# Side-chain swaps in a nanobody against a Glutamicibacter halophytocola protein

The target is an unannotated protein from Glutamicibacter halophytocola, or possibly one domain of it.

Target sequence: MVLGHAFDIPGITVDTHFGRLSRRFEWTKSMDPVKVELEVGELIPQKEWTNLSQRMIWHGRRICHSRKPACGACPLAKICPSVGIGEMDKERAKLLVKTDKDFR

Starting nanobody, numbered sequentially along the chain: QVQLQESGGGLVQPGGSLRLSCAASGLFSFFSLMSWYRQAPGKERELVATTFIIPGGIQYADSVKGRFTISRDNAKNTVSLQMNSLKPEDTAVYYCNLEDFFGIGEEDYWGQGTQVTVSS

Structure prediction before any mutation:
């Protein structure tokens, strides 16, 4: 804790959600979390890495699911290179979106 | 909370140019999707251009391709729309829009709009 504070070195947290989304966004092709962190880190300014990790993980839990992502309810649908791999119908996609209640 | 302020609208002759600007205040939204929409009187609001920070993250409406260029300055939290070769059909109120990366498609932020009028 003390060393972490004194030497606050940012990194990209790559869990399964982050890895999946990074591949779906075509930021990387790698399945190796170490390579994913390196390759995505080359695209994104270091000051943004912590915020990126948090946003990607949460987006993957709520919307961009492993099975049948809710593409029709995704705010990135209009620019996502992988749009259409999941549910495109807006009403059905909304039913797939998970909320805070789904994780309690 | 994010607030958006558009500027740069005005009256211009056909064939002319304008540059719209949108400044975002609040938390830095590096990963937010930033877009320009427009709405002419009596018509539905339509997407004009959108941008994100990743490759392939720029999209234009067919009606403005080649004439409009969207750009984003993340250091200043601004997005701009360079509009060239303007036509009377481009007359509309232009709105800046920001969508949170974690939004569920139902929460976004809008500016008040800026009027663009193309008339001789």
């Amino acid at each position: 804790m003390v060393l972490g504070h004194a030497f606050d070195i940012p990194g990209i947290t790559v869990d399964t959600h982050f890895g999946r989304l990074s591949r779906r966004f075509e930021w990387t092709k790698s399945m190796d979390p170490v390579k994913v962190e390196l390759e995505v880190g080359e695209l994104i300014p270091q000051k943004e890495w912590t915020n990126l990790s948090q946003r990607m993980i949460w987006h993957g839990r709520r919307i961009c699911h492993s099975r049948k992502p809710a593409c029709g309810a995704c705010p990135l649908a209009k620019i996502c290179p992988s749009v259409g791999i999941g549910e495109m119908d807006k009403e059905r996609a909304k039913l797939l979106v998970k909320t805070d209640k789904d994780f309690r | 909370q994010v607030q958006l302020q558009e500027s740069g609208g005005g009256l211009v002759q056909p064939g002319g140019s304008l540059r719209l600007s949108c400044a975002a205040s609040g938390l830095f939204s590096f990963f937010s999707l930033m877009s320009w929409y427009r709405q002419a009187p009596g018509k539905e609001r339509e997407l004009v251009a959108t941008t994100f920070i990743i490759p392939g993250g720029i999209q234009y409406a067919d009606s403005v391709k080649g004439r409009f260029t969207i750009s984003r300055d993340n250091a200043k939290n601004t997005v701009s729309l360079q509009m060239n070769s303007l036509k009377p059909e481009d007359t509309a109120v232009y709105y800046c829009n920001l969508e949170d990366f974690f939004g569920i498609g139902e929460e976004d932020y809008w500016g008040q709009g800026t009027q663009v009028t193309v008339s001789s």

Every structure here, and every gain, loss or lack of change, was estimated by computation rather than measured.

## Candidate 1

Two CDR1 swaps came together: phenylalanine 28 to tryptophan and leucine 33 to glutamine. Phe28 had no lasting target contact, while Leu33 lay against the target's Lys78 and Ile79.

Predicted binding was unchanged, and the starting design remained the running best. Trp28 found no steady partner. Gln33 kept both contacts and hydrogen-bonded to the target's Pro75 backbone, so a neutral polar side chain apparently fitted here.

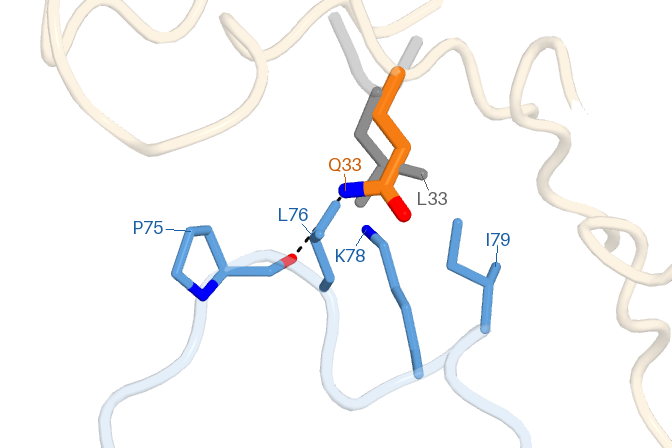
Leucine 33 to glutamine near the target's Pro75, Lys78 and Ile79, with the old side chain gray, the new one orange and target residues blue. Only one of the repeated predictions is pictured each time, with dashes for its possible hydrogen bonds; some don't hold up in repeat predictions, and the text doesn't count them.

## Candidate 2

In CDR2, the swap was phenylalanine 52 to tyrosine. The original ring rested on the target's Leu76 and Ile79.

The change was predicted to be tolerated but was not kept. Tyr52 covered the same hydrophobic pair, suggesting that the ring did the work and the hydroxyl added little.

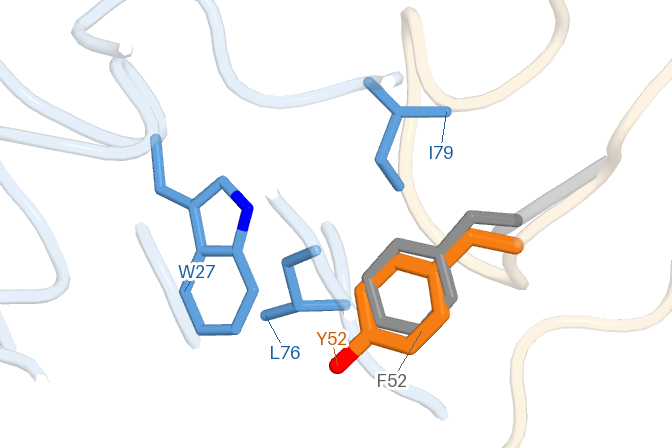
Phenylalanine 52 to tyrosine beside the target's Trp27, Leu76 and Ile79.

## Candidate 3

This candidate changed glycine 105 to serine, at a CDR3 position with no persistent target contact.

Predicted binding stayed level, as did the running best. Ser105 also stayed clear of the target, which probably explains the indifference.

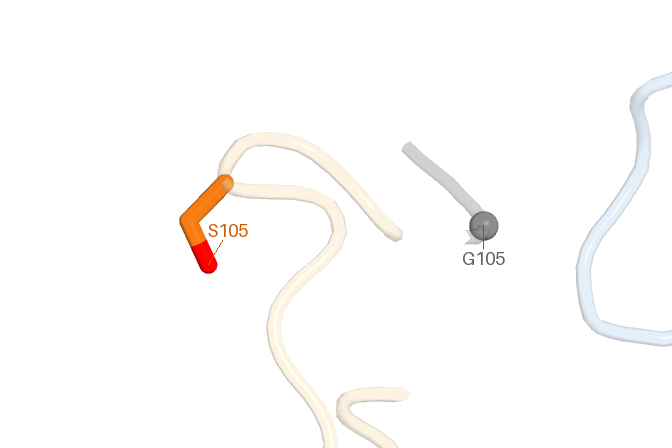
Glycine 105 to serine, with the old binder overlaid on the new pose and no target residue near enough to draw.

## Candidate 4

Leucine 27 to glutamine in CDR1 accompanied phenylalanine 101 to leucine in CDR3. Only Phe101 had a steady partner, the target's Leu76.

The pair brought neither a predicted gain nor a loss and was dropped. Although the binder shifted, Leu101 still reached Leu76, so that contact did not seem to need a ring. Gln27 remained unengaged.

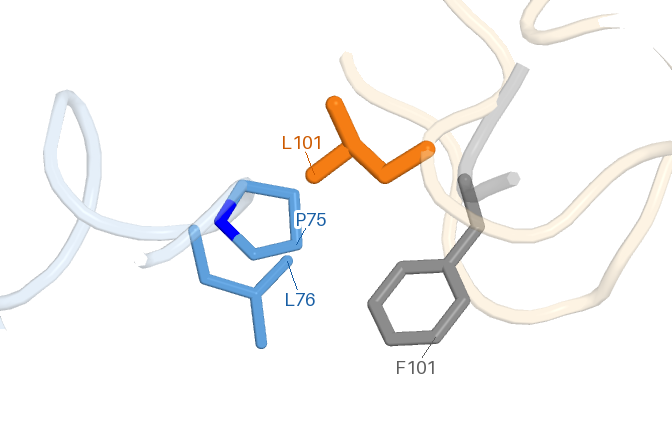
Phenylalanine 101 to leucine near the target's Pro75 and Leu76, with the old binder overlaid on the new pose.

## Candidate 5

The CDR3 swap glutamate 99 to proline replaced a residue that formed a salt bridge with the target's Lys78.

Predicted binding was about the same, and the running best stood. Pro99 made no steady contact, and the binder's Tyr37 lost its hydrogen bond to Lys78 too. Such bonds may be worth little when water can solvate the partners instead.

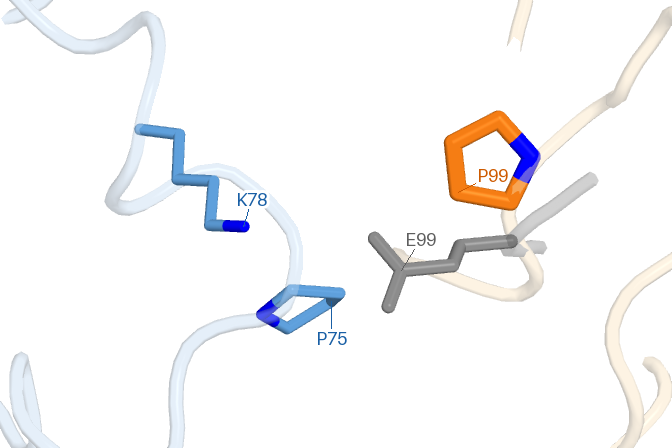
Glutamate 99 to proline near the target's Pro75 and Lys78.

## Candidate 6

CDR1 received phenylalanine 31 to glycine and serine 35 to phenylalanine. Phe31 spread across the target's Ile44, Glu48, Asn51, Leu52 and Arg55, whereas Ser35 only grazed its Lys78.

This was a poorer predicted binder and was discarded. It could not be placed reliably on the target. Removing a well-packed ring or crowding position 35 could each have been responsible.

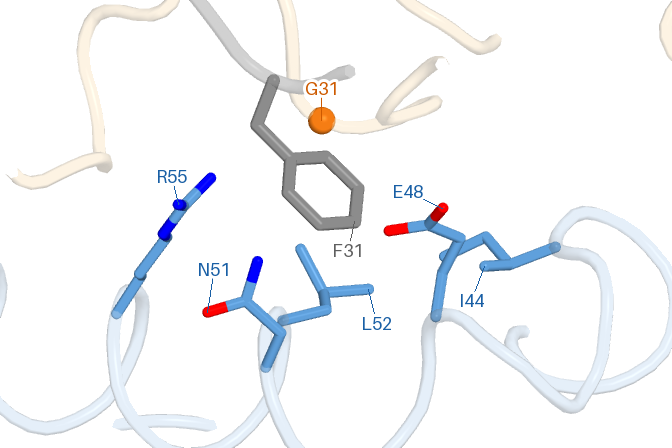
Phenylalanine 31 to glycine, with the target's Ile44, Glu48, Asn51, Leu52 and Arg55.

## Candidate 7

The swaps were phenylalanine 30 to valine in CDR1 and phenylalanine 101 to threonine. Phe30 touched the target's Ile44, Pro45 and Glu48, and Phe101 its Leu76.

Both together were predicted to be tolerated, without displacing the running best. Val30 retained only Glu48, and Thr101 still met Leu76. Neither ring appeared essential.

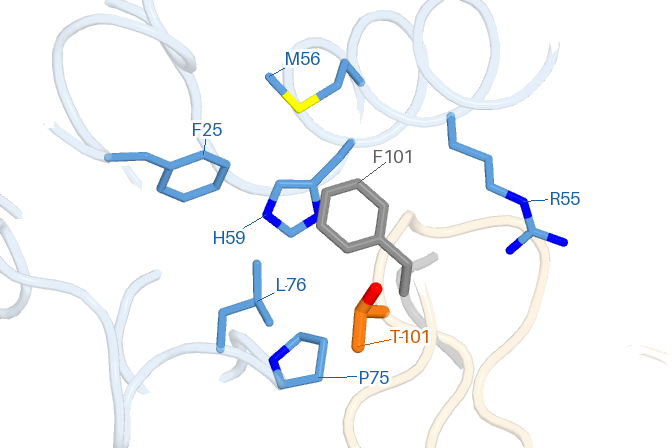
Phenylalanine 101 to threonine among target residues including Arg55, Pro75 and Leu76.

## Candidate 8

Changing glutamate 99 to aspartate shortened the side chain that paired with the target's Lys78.

Predicted binding was unchanged, so glutamate stayed. Asp99 lost the bridge and merely brushed the target's Pro75, while the binder's Leu47 met Lys78. As with proline, the bridge looked dispensable.

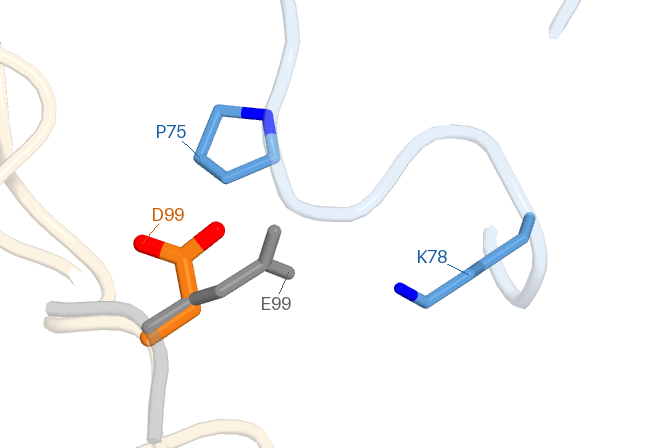
Glutamate 99 to aspartate beside the target's Pro75 and Lys78.

## Candidate 9

Phenylalanine 30 to aspartate was combined with threonine 50 to glutamate in CDR2. The old residues lay against the target's Ile44, Pro45 and Glu48, and its Lys78, respectively.

The result was a predicted loss, and neither swap was retained. No dependable binding arrangement emerged. Asp30 might have repelled Glu48, or Glu50 might have been costly to bury, but the two effects were not separated.

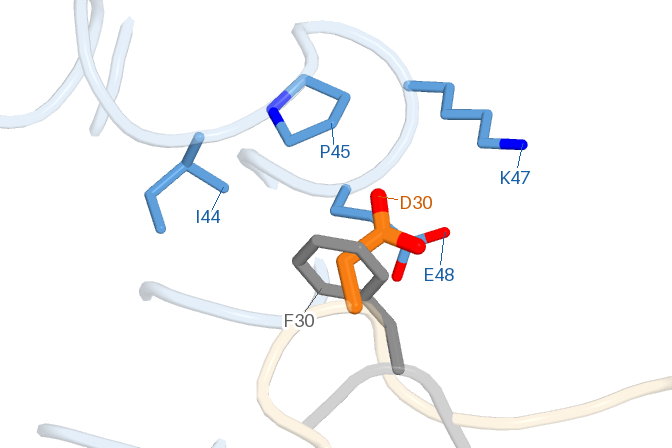
Phenylalanine 30 to aspartate near the target's Ile44, Pro45, Lys47 and Glu48.

## Candidate 10

Here the swap was serine 35 to aspartate, at a position just within reach of the target's Lys78.

With no predicted change in binding, the running best held. Asp35 formed a salt bridge with Lys78, but the binder's Leu33 and Thr50 stopped packing against that lysine. One interaction may simply have been traded for others.

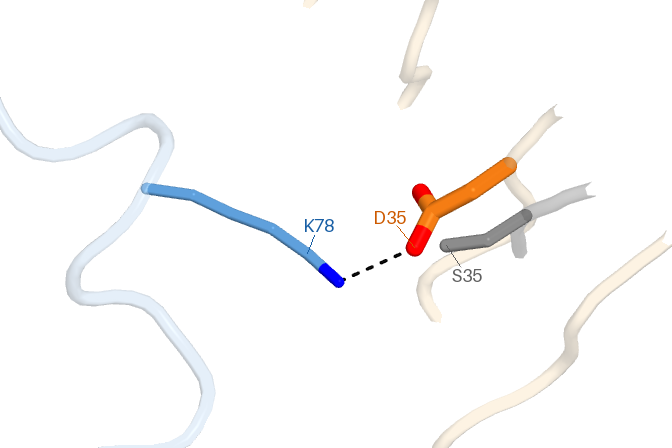
Serine 35 to aspartate next to the target's Lys78.

## Candidate 11

Leucine 33 to glutamate put an acid where the binder leaned on the target's Lys78 and Ile79.

The swap was predicted to be damaging and was rejected. The model offered no trustworthy placement. Since similarly shaped glutamine had been tolerated, the likely problem was burying a charge beside hydrophobic Ile79, despite the nearby lysine.

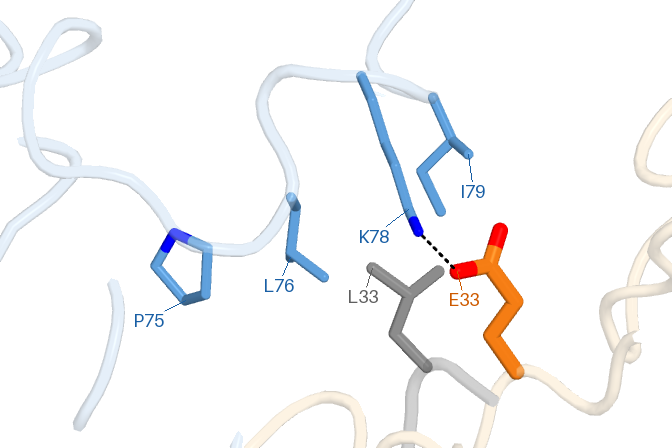
Leucine 33 to glutamate, with the target's Pro75, Leu76, Lys78 and Ile79.

## Candidate 12

Phenylalanine 31 to arginine replaced the ring lying over the target's Ile44, Glu48, Asn51, Leu52 and Arg55.

This was expected to reduce affinity, so Phe31 stayed. The binder's position again became uncertain. A flexible, charged side chain probably could not reproduce the ring's snug fit, and Arg55 may have repelled it.

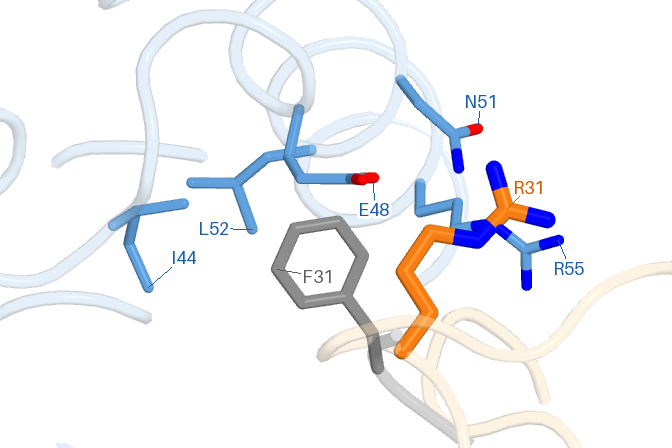
Phenylalanine 31 to arginine, overlaid on the earlier design's pose, near the target's Ile44, Glu48, Leu52 and Arg55.

## Candidate 13

In CDR2, glycine 57 to asparagine added a side chain where the binder scarcely reached the target's Ile79.

Predicted binding was improved, and this became the running best. Asn57 hydrogen-bonded to the target's Phe25 backbone and Trp27 and packed against Ile79, while the binder's Ile54 gained contact with the target's Leu43. An amide can both donate and accept hydrogen bonds, and it probably anchored the loop in previously unused space.

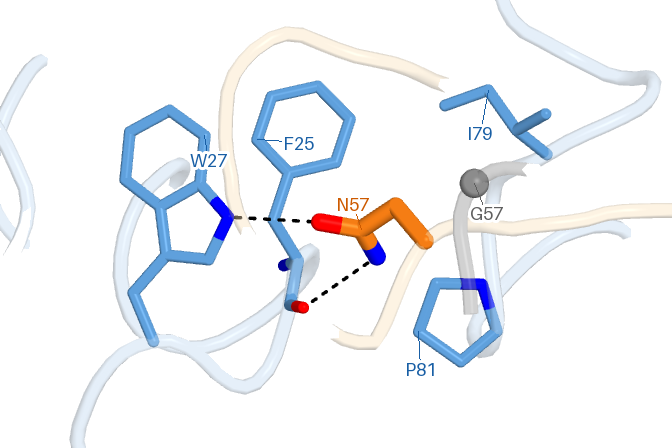
Glycine 57 to asparagine among the target's Phe25, Trp27, Ile79 and Pro81.

## Candidate 14

On the Asn57 design, phenylalanine 30 to valine was paired with isoleucine 104 to leucine in CDR3. Phe30 contacted the target's Ile44, Pro45 and Glu48; Ile104 had no stable partner.

The pair was predicted to be advantageous and was carried forward. Val30 kept Glu48, and Leu104 just brushed the target's Asp100. The binder's Ser29 gained a hydrogen bond to the target's Asn51, and its framework Asn74 met the target's Pro45. A smaller residue 30 may have let CDR1 settle differently, but valine had brought no gain in candidate 7, and neither swap was tested alone.

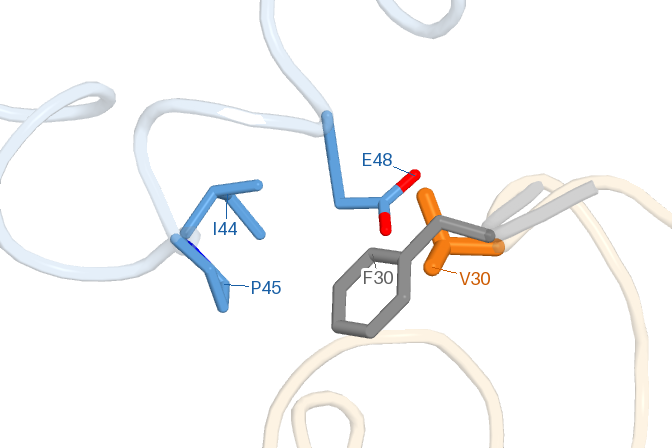
Phenylalanine 30 to valine beside the target's Ile44, Pro45 and Glu48.

## Candidate 15

This candidate combined phenylalanine 31 to tryptophan with glycine 103 to leucine in CDR3. In the running best, Phe31 now sat against the target's Arg55, Met56, His59 and Leu76, and Gly103 lightly touched its Arg55 and Trp58.

A large predicted loss ruled the pair out. The binder shifted, Trp31 lay on the target's Trp27, Ile44 and Leu52 instead, and Leu103 found no steady contact. The binder's Ser29 lost its hydrogen bond, and its Phe52 left the target's Phe25 and Leu76. Added bulk at either position may have disturbed the fit.

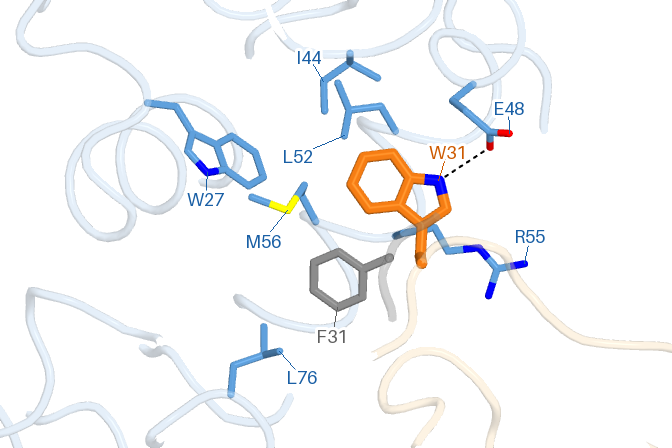
Phenylalanine 31 to tryptophan amid target residues including Trp27, Ile44, Leu52 and Arg55.

## Candidate 16

Leucine 33 to isoleucine moved the branch point of a side chain that now rested on the target's Leu76.

This was a far poorer predicted binder, and Leu33 stayed. The nanobody repositioned, with Ile33 on the target's Ile79 instead. Its Phe31 lost the target's Met56 and His59, and its Ser29 lost Asn51; new hydrogen bonds from its Ser35 and Tyr37 to the target's Lys78 did not compensate. Branching next to the backbone, which leucine and glutamine both lack, may have fitted badly.

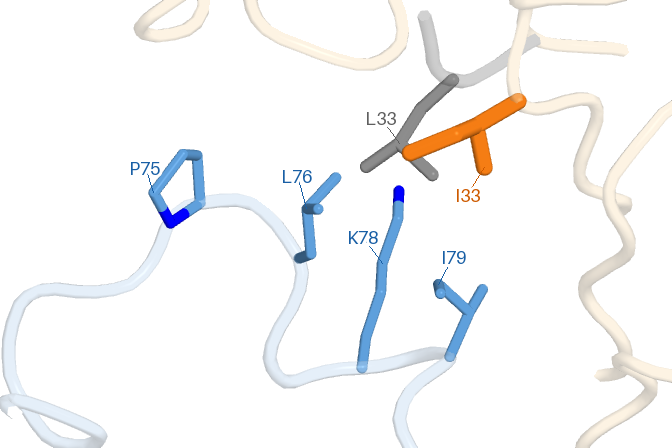
Leucine 33 to isoleucine near the target's Pro75, Leu76, Lys78 and Ile79.

## Candidate 17

The swaps were serine 29 to asparagine and asparagine 57 to serine. Ser29 hydrogen-bonded to the target's Asn51, while Asn57 bonded to its Phe25 backbone and Trp27 and touched Ile79.

Predicted binding was sharply reduced, and both were discarded. Those hydrogen bonds vanished: Asn29 only skimmed the target's Arg55, and Ser57 hardly reached Trp27 and Ile79. Serine was probably too short at 57, consistent with candidate 13, though position 29 may have shared the blame.

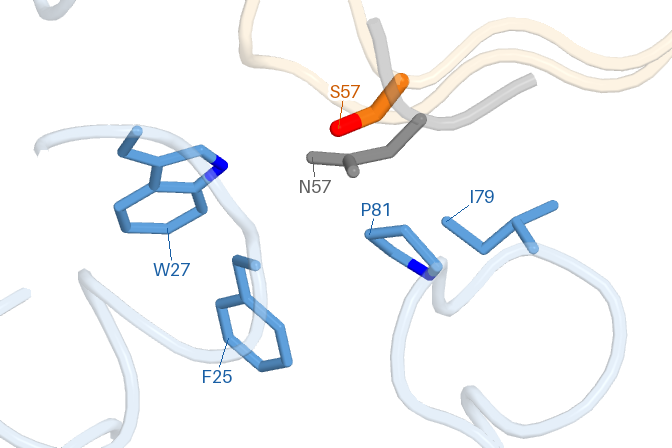
Asparagine 57 to serine, with the target's Phe25, Trp27, Ile79 and Pro81.

## Candidate 18

Isoleucine 58 to threonine in CDR2 came with glutamate 106 to valine in CDR3. Ile58 grazed the target's Ile79, and Glu106 lay against its Pro75.

The combination was expected to enhance affinity and became the running best. Thr58 still only grazed Ile79, and Val106 had no steady partner, so their own contacts did not explain the gain. It may have been indirect, since the binder's Val30 now reached the target's Leu52, and its Leu104 the target's Ile63 and Val97.

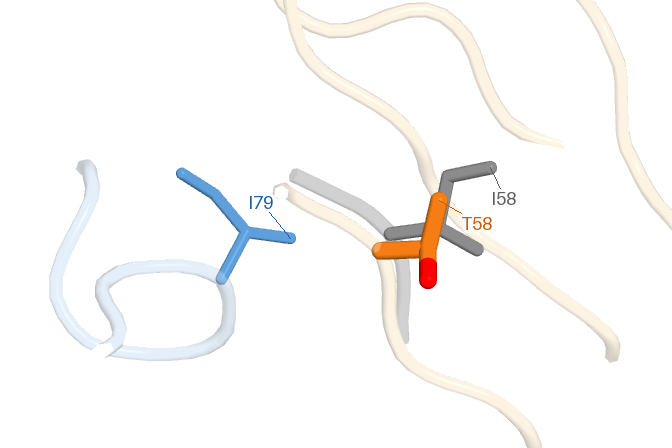
Isoleucine 58 to threonine next to the target's Ile79.

## The final design

Candidate 18 was the best overall, carrying Val30, Asn57, Thr58, Leu104 and Val106. It was a far better predicted binder than the start, although confidence in its modelled interface was only moderate.

Final sequence: QVQLQESGGGLVQPGGSLRLSCAASGLFSVFSLMSWYRQAPGKERELVATTFIIPGNTQYADSVKGRFTISRDNAKNTVSLQMNSLKPEDTAVYYCNLEDFFGLGVEDYWGQGTQVTVSS

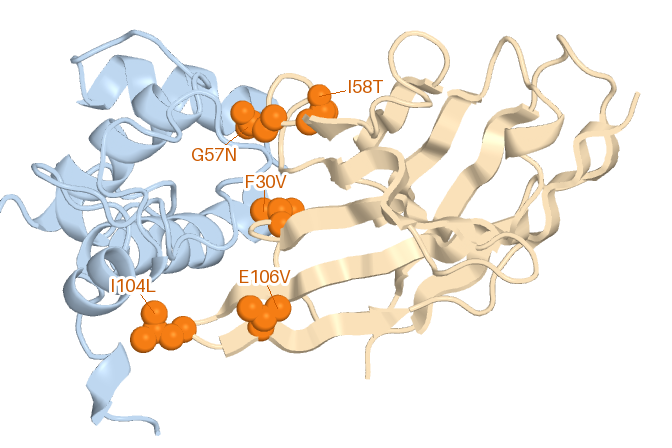
The final complex, with the target pale blue, the binder pale orange and the side chains that differ from the start as orange spheres.

## What the predictions favor against this target

The predictions favor well-fitted hydrophobic side chains around the target's Leu76 and Ile79. The binder's Leu33 and Phe52 covered both, and its Phe31 linked Leu76 to the helix bearing Arg55, Met56 and His59. Phenylalanine is preferred at 31, leucine at 33 and an aromatic ring at 52. The binder's Ile53 and Ile54 extended the packing over the target's Trp27.

Among polar residues, the clearest preference is asparagine at 57, reaching the target's Phe25 backbone and Trp27. The binder's Ser29, bonded to the target's Asn51, also looks worth keeping, as do the small Val30 and the aliphatic Leu104, though none was tested alone. Position 101 accepted smaller residues in the starting design.

Charge pairing with the target's Lys78 mattered little: removing or adding a salt bridge left predicted binding unchanged. The bridge from the binder's Asp100 to the target's Arg55 was present in the final design but was never probed.

The predictions argue against arginine at 31 and against glutamate or isoleucine at 33. Paired swaps also warn, less specifically, against glycine or tryptophan at 31, bulk at 35 or 103, acids at 30 or 50, and shortening residue 57.